Biochemist: The target is a transferase from Acidianus, or possibly one domain of it: MDGKIPLEGEVYLDGEKVDARLFLHVKGYNRARVTHVDIEGEKIKGLIKPRHSVYPLVNWKNNSVEIDIGEHKLKVIIPSLPLDFSSNLYVGGKGKGLFIGFHKEQLRVLEDVARKIGVEPISRSKK

The starting binder is a nanobody, numbered sequentially rather than by an antibody scheme: EVQLVESGGGVVQPGGSLRLSCVASRIDYKLKSVAWYRQTPGNQRDWLATILSSGSASYADSVKGRFTVSRDNAKNTVYLQMNSLRPEDTALYYCRDLLHDYWGQGTLVTVSS

Backbone model:
Amino acid sequence: MDGKIPLEGEVYLDGEKVDARLFLHVKGYNRARVTHVDIEGEKIKGLIKPRHSVYPLVNWKNNSVEIDIGEHKLKVIIPSLPLDFSSNLYVGGKGKGLFIGFHKEQLRVLEDVARKIGVEPISRSKK
Amino acid sequence: EVQLVESGGGVVQPGGSLRLSCVASRIDYKLKSVAWYRQTPGNQRDWLATILSSGSASYADSVKGRFTVSRDNAKNTVYLQMNSLRPEDTALYYCRDLLHDYWGQGTLVTVSS
């Protein structure tokens, strides 16, 4: 089952806030790469070429995610995902940005959040 | 180089309220997304609440309904309103800038009769 659930958050590229859209993907497979966080934006596009990936250390401290991608530092703030781990994850290029995959053991927490987010989109509650 | 500064801690009775404030040590540093934590002796800091630069807020289950995080961008200040305080809320309270991981030195809250 594939789902694309919008996430409210902020993205900083090298310390500067950039326009971006965030999504949680559920792909229905049990590998970390089948559950993704997508980051789409013009300044994010091309940080990793499509069909390429890197395996950086991803530091997730509650709502804040830090990732070094080449010479760039990406900071992503996602209040709905209060996770706590430090792990090497696949980060791959897409035509509109990039995606972050997860390991199977992280999937249960993300599925609980995805069910909550998929029912009540965060962006509607801000009006 | 930048530090956050918490204030508003003190001693209150159970059921009481306090409002904590968080500001930056430098007047030219504009607060972005800020989170509140608390710590008791011998324990790690516990996440309580986060507020984005947009004003969107999230809470830990342990404080939902009792604590409210807010911001006043004109004053460059983030607040934590704590209501219905319990003895187990006694802790050192910290704010944290989530972009640069700047921390404060903490403000002590004591809930006791």

What is the site like?

Structural biologist: It spans strands and loops, where the target's Y12, I77 and P79 offer nonpolar surface among polar residues such as E8, E10, K17, N63 and K75. The binder starts with L52 and L98 against target I77, S53 hydrogen-bonded to target E10, and D101 in a salt bridge with target K75. All structures here, and all verdicts on binding, are computed rather than measured.

Biochemist: Is S33A/S56R, in the binder's CDR1 and CDR2, worth making?

Structural biologist: Probably, yes. A gain in binding is predicted, making this the running best. A33 gives up serine's hydrogen bond to target E10 but still rests on target I77. At position 56, a hydrogen bond to target E8 becomes a salt bridge. That charge pairing may outweigh the contacts lost here and elsewhere, though neither replacement is seen alone.

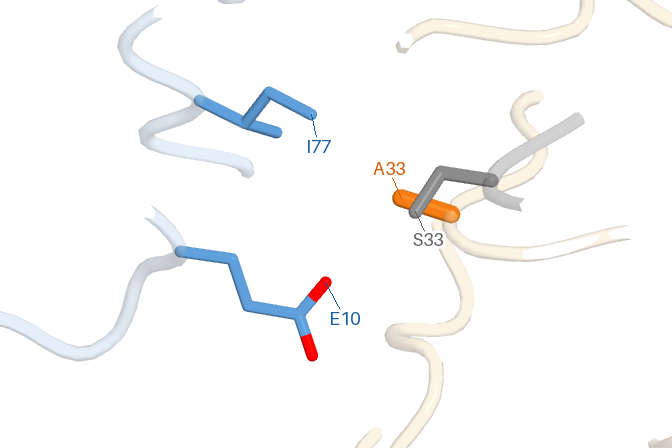
Binder S33A beside target E10 and I77, with the old side chain gray, the new one orange and target residues blue. The close-ups each come from a single predicted structure, whose polar contacts are dashed; only those that persist from model to model count as bonds in the text.

Biochemist: Where does S53H/L99A/H100Y, in CDR2 and CDR3, stand relative to the running best?

Structural biologist: Far behind in predicted binding, with no reliable placement on the target. S53 hydrogen-bonds to target E10 and K17, and a histidine ring may not fit there. L99 lies against target Y12 and H100 has no stable partner, but their share in the result is unknown.

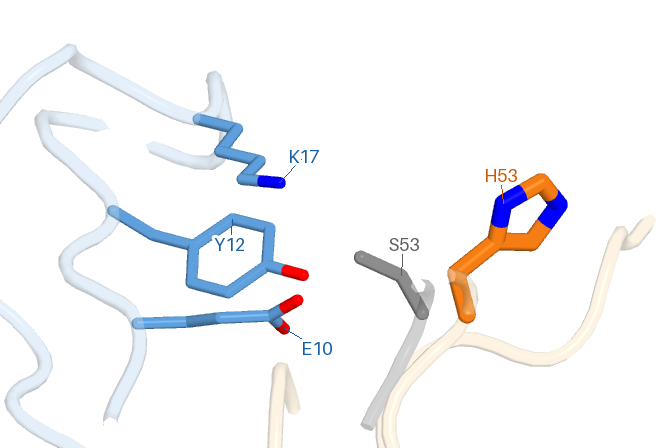
Binder S53H, overlaid on the earlier design's pose, near target E10, Y12 and K17.

Biochemist: How does D28S/K32P/H100Y, in CDR1 and CDR3, change affinity?

Structural biologist: It is predicted to raise it, and all three carry forward. K32 only grazes target Y12, whereas P32 settles against it, as proline often does with aromatic rings. Y100 brushes target G15, position 28 makes no lasting contact either way, and binder T50 regains a hydrogen bond to target N63. Proline is a plausible contributor, but isn't isolated.

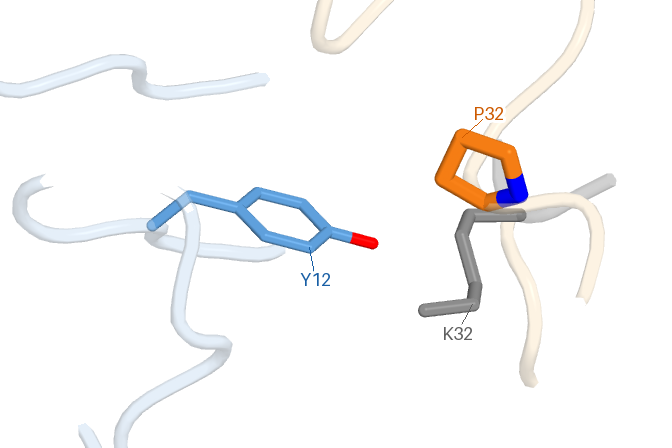
Binder K32P beside target Y12.

Biochemist: Would L52F/S53E/R56N, all in CDR2, compromise the binder's hold?

Structural biologist: Yes, severely, according to the prediction, and no dependable pose emerges. L52 nestles among target G9, E10, I77 and P79, where phenylalanine needs more room. E53 would bring a negative charge near target E10, and N56 cannot keep the salt bridge to target E8.

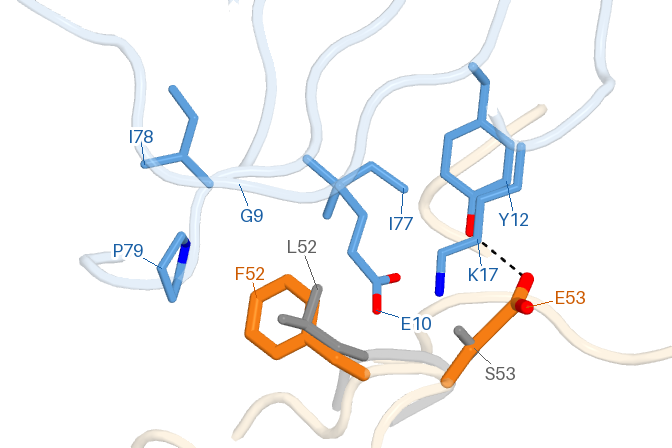
Binder L52F/S53E among target G9, E10, K17, I77 and P79.

Biochemist: Is A33T/S53N/L99N, touching each CDR, worthwhile?

Structural biologist: Probably not; binding is predicted to fall sharply. The new contacts are uncertain, so I can only infer from the old ones. Threonine adds bulk beside target I77, N53 may upset the bonds to target E10 and K17, and N99 puts a polar amide where leucine meets target Y12, G15 and K75.

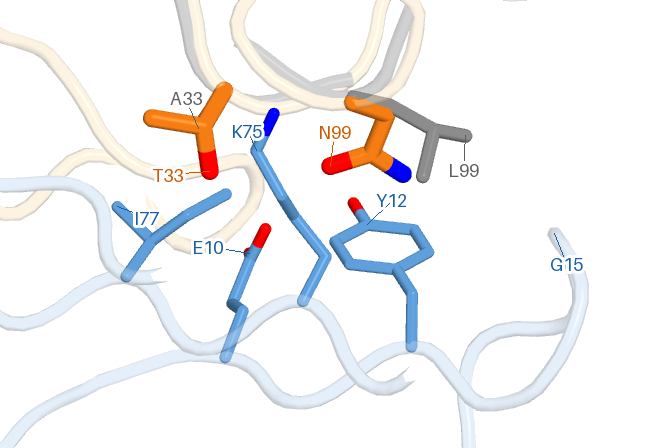
Binder A33T/L99N, overlaid on the earlier design's pose, near target Y12, G15, K75 and I77.

Biochemist: Where does R96G/L98I/L99Q, all in CDR3, rank against the running best?

Structural biologist: Far below it in computed binding, without a trustworthy pose. R96 only skims target N62, but L98 covers target I77 and makes a backbone hydrogen bond to target K75. Isoleucine's different branching and glycine's flexibility might disturb that stretch, while Q99 offers target Y12 a more polar neighbor.

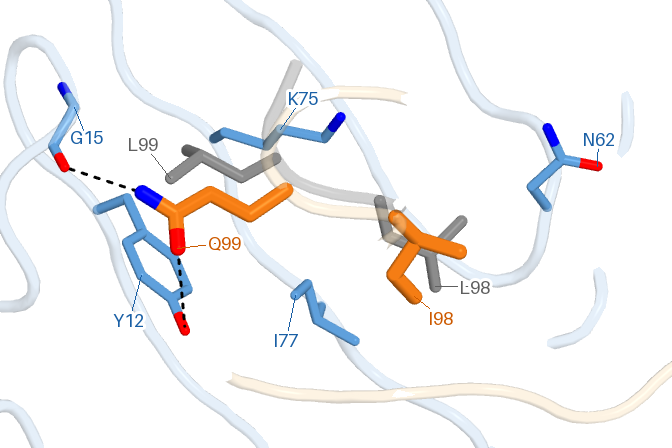
Binder L98I/L99Q near target Y12, G15, K75 and I77.

Biochemist: What does P32N/L52V/R56Y do to affinity?

Structural biologist: It is expected to lower it greatly. N32 hardly reaches target Y12, which proline lies against. The shorter V52 keeps target E10 and P79 but loses G9 and I77. Y56 contacts target E8 and P79 without arginine's salt bridge. Thinner packing across CDR1 and CDR2 may be the cost.

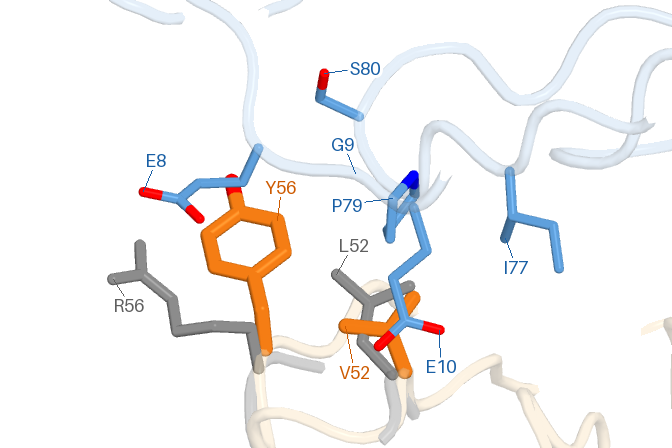
Binder L52V/R56Y near target E8, G9, E10, I77 and P79.

Biochemist: Is L52Q/R96S likely to loosen the hold?

Structural biologist: Yes, a large loss is predicted, and the binder's position is unresolved. Glutamine puts a polar group where leucine meets the nonpolar I77 and P79 of the target. R96 has little target contact to lose, though it could matter to the shape of CDR3.

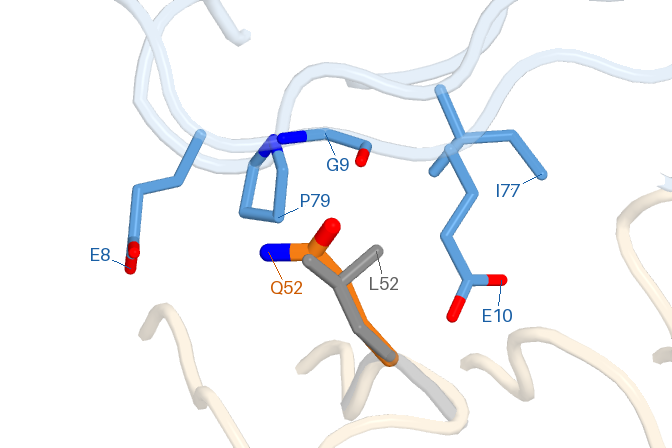
Binder L52Q, overlaid on the earlier design's pose, near target G9, E10, I77 and P79.

Biochemist: What about L52V/R56K/L98P? Worth it?

Structural biologist: Probably not; predicted binding drops steeply, with no convincing pose. Lysine keeps the positive charge that pairs with target E8, but valine shortens the reach toward target I77. Proline restricts the backbone and removes its amide hydrogen, which could disrupt the bond from position 98 to target K75.

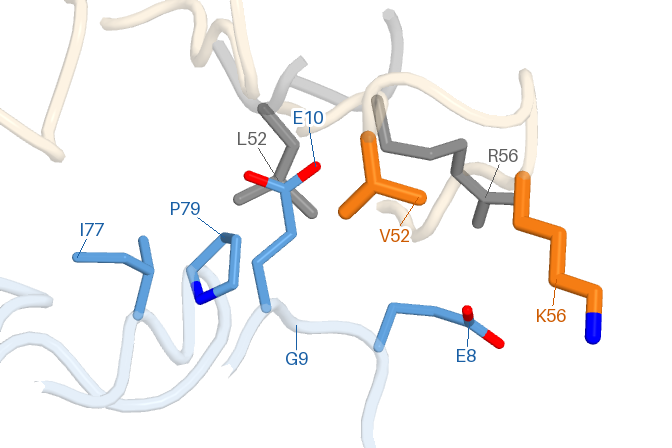
Binder L52V/R56K near target E8, E10, I77 and P79.

Biochemist: How does A33P/L52F/S53T compare with the running best?

Structural biologist: It falls behind in modelled binding. P33 adds contact with target Y12, T53 keeps serine's hydrogen bonds, and F52 gains target E8 but loses I77. Meanwhile, binder P32 leaves target Y12, and binder W47 and T50 lose their hydrogen bonds to target N63. New bonds from CDR3 to target K61 and S64 apparently don't compensate.

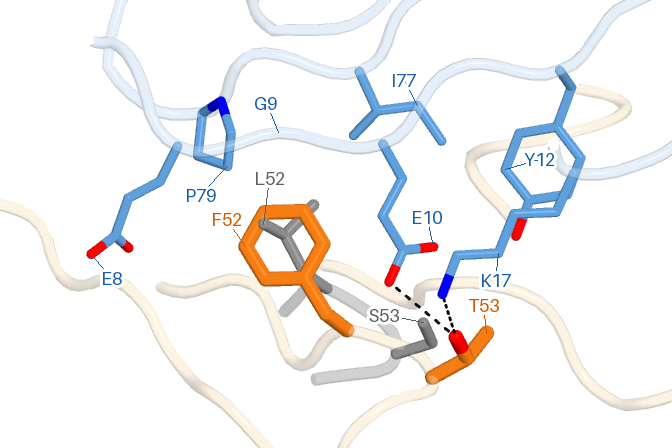
Binder L52F/S53T near target E8, E10, K17, I77 and P79.

Biochemist: How does affinity respond to L52M/Y100Q?

Structural biologist: It is predicted to fall a long way, leaving no clear binding arrangement. Methionine is nonpolar too, so leucine's branched shape may matter against target I77 and P79. Y100 only brushes target G15, but its replacement can't be ruled out. The old contacts don't readily explain so large a loss.

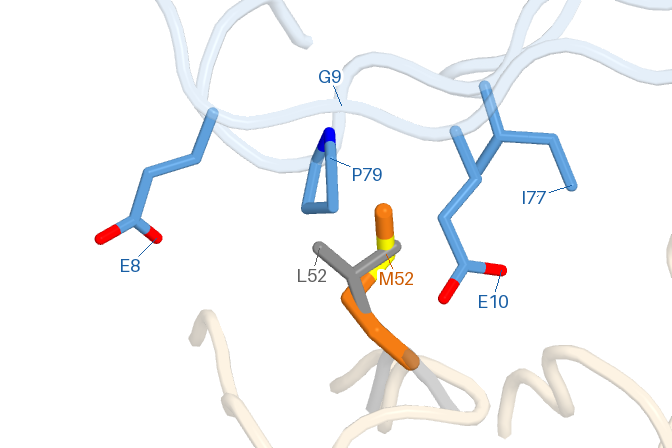
Binder L52M near target G9, E10, I77 and P79.

Biochemist: Would T50N/S53N, both in CDR2, weaken the grip?

Structural biologist: Yes, it is expected to be much weaker, and no pose is credible. T50 hydrogen-bonds to target N63, and S53 to target E10 and K17. Asparagine can make such bonds too, but its amide probably reaches differently from these short hydroxyl side chains.

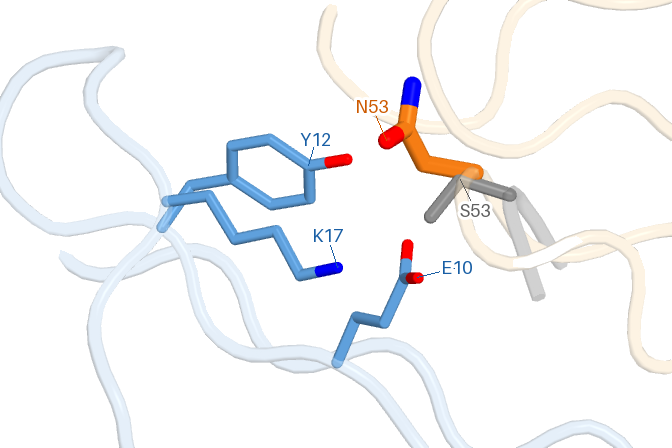
Binder S53N near target E10, Y12 and K17.

Biochemist: Is S54T/R56H/L99A, in CDR2 and CDR3, worth adopting?

Structural biologist: Probably, yes. A large gain is predicted, and this becomes the running best. Position 54 goes from grazing target E10 to making a backbone hydrogen bond with it. H56 loses the salt bridge but lies against target E8 and P79. A99 keeps target Y12 and G15 while releasing K75.

Binder A33 also gains a backbone hydrogen bond to target Y12, and binder S58 takes over from W47 in bonding to target N63. The binder may be seated more closely, even though its R96 approaches the like charge of target K75. No single replacement gets the credit, but L99A is evidently tolerable here, which casts suspicion on S53H in the earlier design containing both.

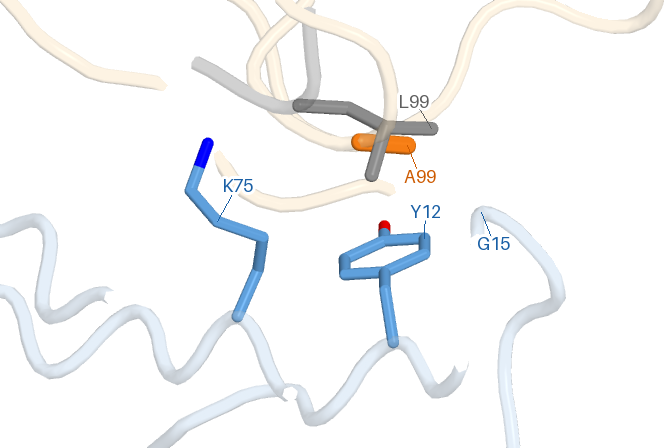
Binder L99A near target Y12, G15 and K75.

Biochemist: Where does S53Q/T54S/L98V stand against that running best?

Structural biologist: Far behind, by prediction. The backbone hydrogen bonds at all three positions survive, and V98 still meets target I77. Q53 keeps the bond to target K17 but loses the side-chain bond to E10, and framework W47 comes away from target N63. Those modest changes only partly explain the drop.

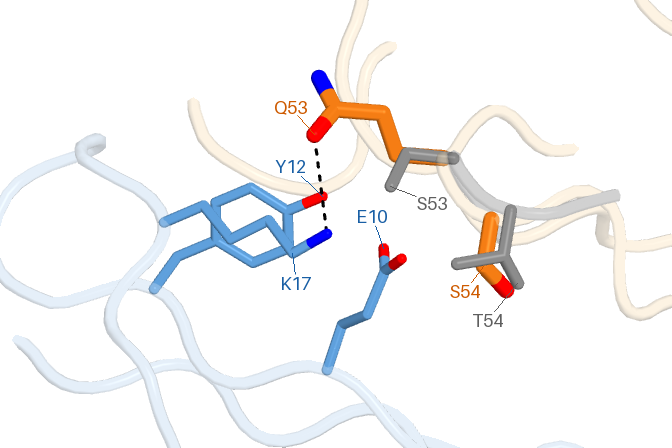
Binder S53Q/T54S near target E10, Y12 and K17.

Biochemist: How does A33K/L52R/L98Y alter affinity?

Structural biologist: Computed affinity is much lower, and the binder can't be placed reliably. A33, L52 and L98 all touch target I77. Two long, charged side chains and a bulky ring probably suit that compact nonpolar cluster poorly, despite the acidic target residues nearby.

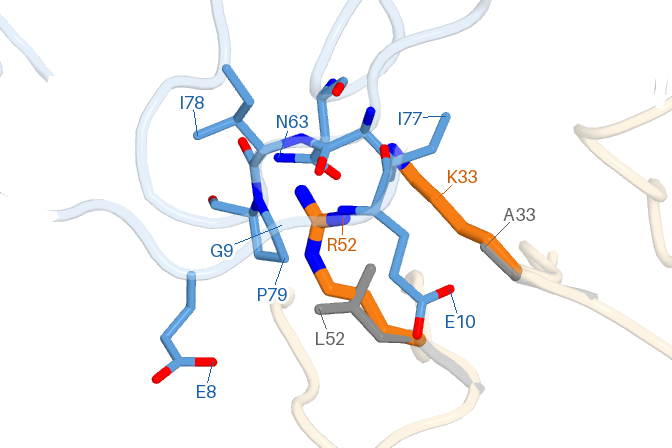
Binder A33K/L52R, overlaid on the earlier design's pose, near target E8, E10, I77 and P79.

Biochemist: Would P32A/S53M compromise the hold?

Structural biologist: Yes, a heavy loss is predicted, with no settled pose. Alanine removes the ring that rests on target Y12, and methionine has no hydroxyl to offer target E10 and K17. Either could be responsible.

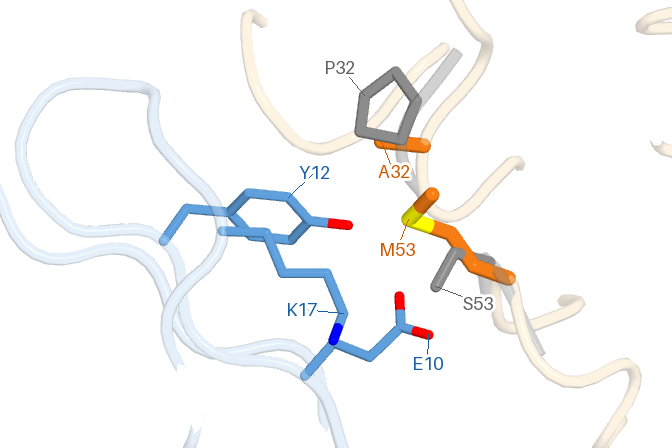
Binder P32A/S53M near target E10, Y12 and K17.

Biochemist: And is S53R/T54G worth making?

Structural biologist: Probably not; binding is predicted to fall substantially. Both positions keep their backbone bonds to target E10, but R53 loses serine's side-chain bonds and lies against the positive K17 of the target, forming no salt bridge with E10. Binder S58 and A99 also lose target N63 and G15, respectively. Glycine may loosen the loop as well.

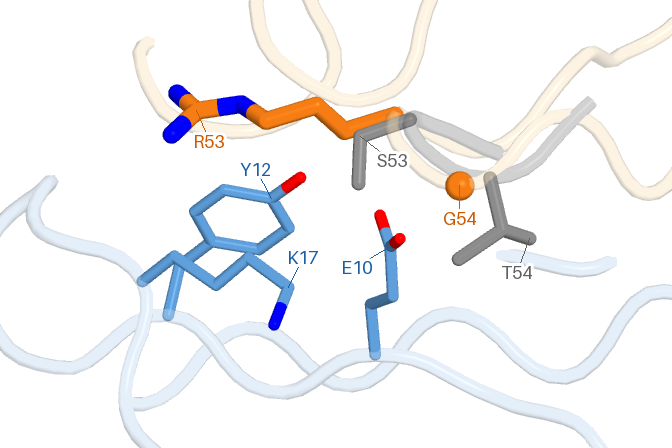
Binder S53R/T54G near target E10, Y12 and K17.

Biochemist: Which design is best overall?

Structural biologist: The one carrying D28S/K32P/S33A/S54T/S56H/L99A/H100Y. Its interface is confidently modelled, and it is predicted to bind far better than the start: EVQLVESGGGVVQPGGSLRLSCVASRISYKLPAVAWYRQTPGNQRDWLATILSTGHASYADSVKGRFTVSRDNAKNTVYLQMNSLRPEDTALYYCRDLAYDYWGQGTLVTVSS

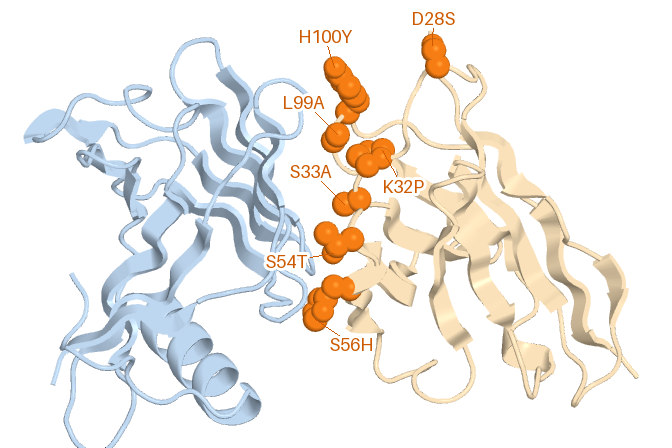
The whole final complex, with the target pale blue, the binder pale orange and side chains that differ from the start as orange spheres.

Biochemist: So what does this target want from a binder?

Structural biologist: The predictions favor a close nonpolar fit around target I77, supplied by a small A33 and leucines at 52 and 98. They also favor serine at 53, bonding to target E10 and K17, beside a backbone bond from T54 to target E10. Compact P32 and A99 suit target Y12, and H56 covers target E8 and P79 without needing a salt bridge. Binder W47, T50 and S58 meet target N63, while D101, never varied, pairs with target K75.

They argue against replacing L52, S53 or L98, even conservatively, since every design that does so loses predicted binding. Those replacements always come with others, so this is a recurring pattern rather than proof for each position. The favored approach is to keep those three, avoid added bulk or charge around target I77, and adjust the binder positions next to them.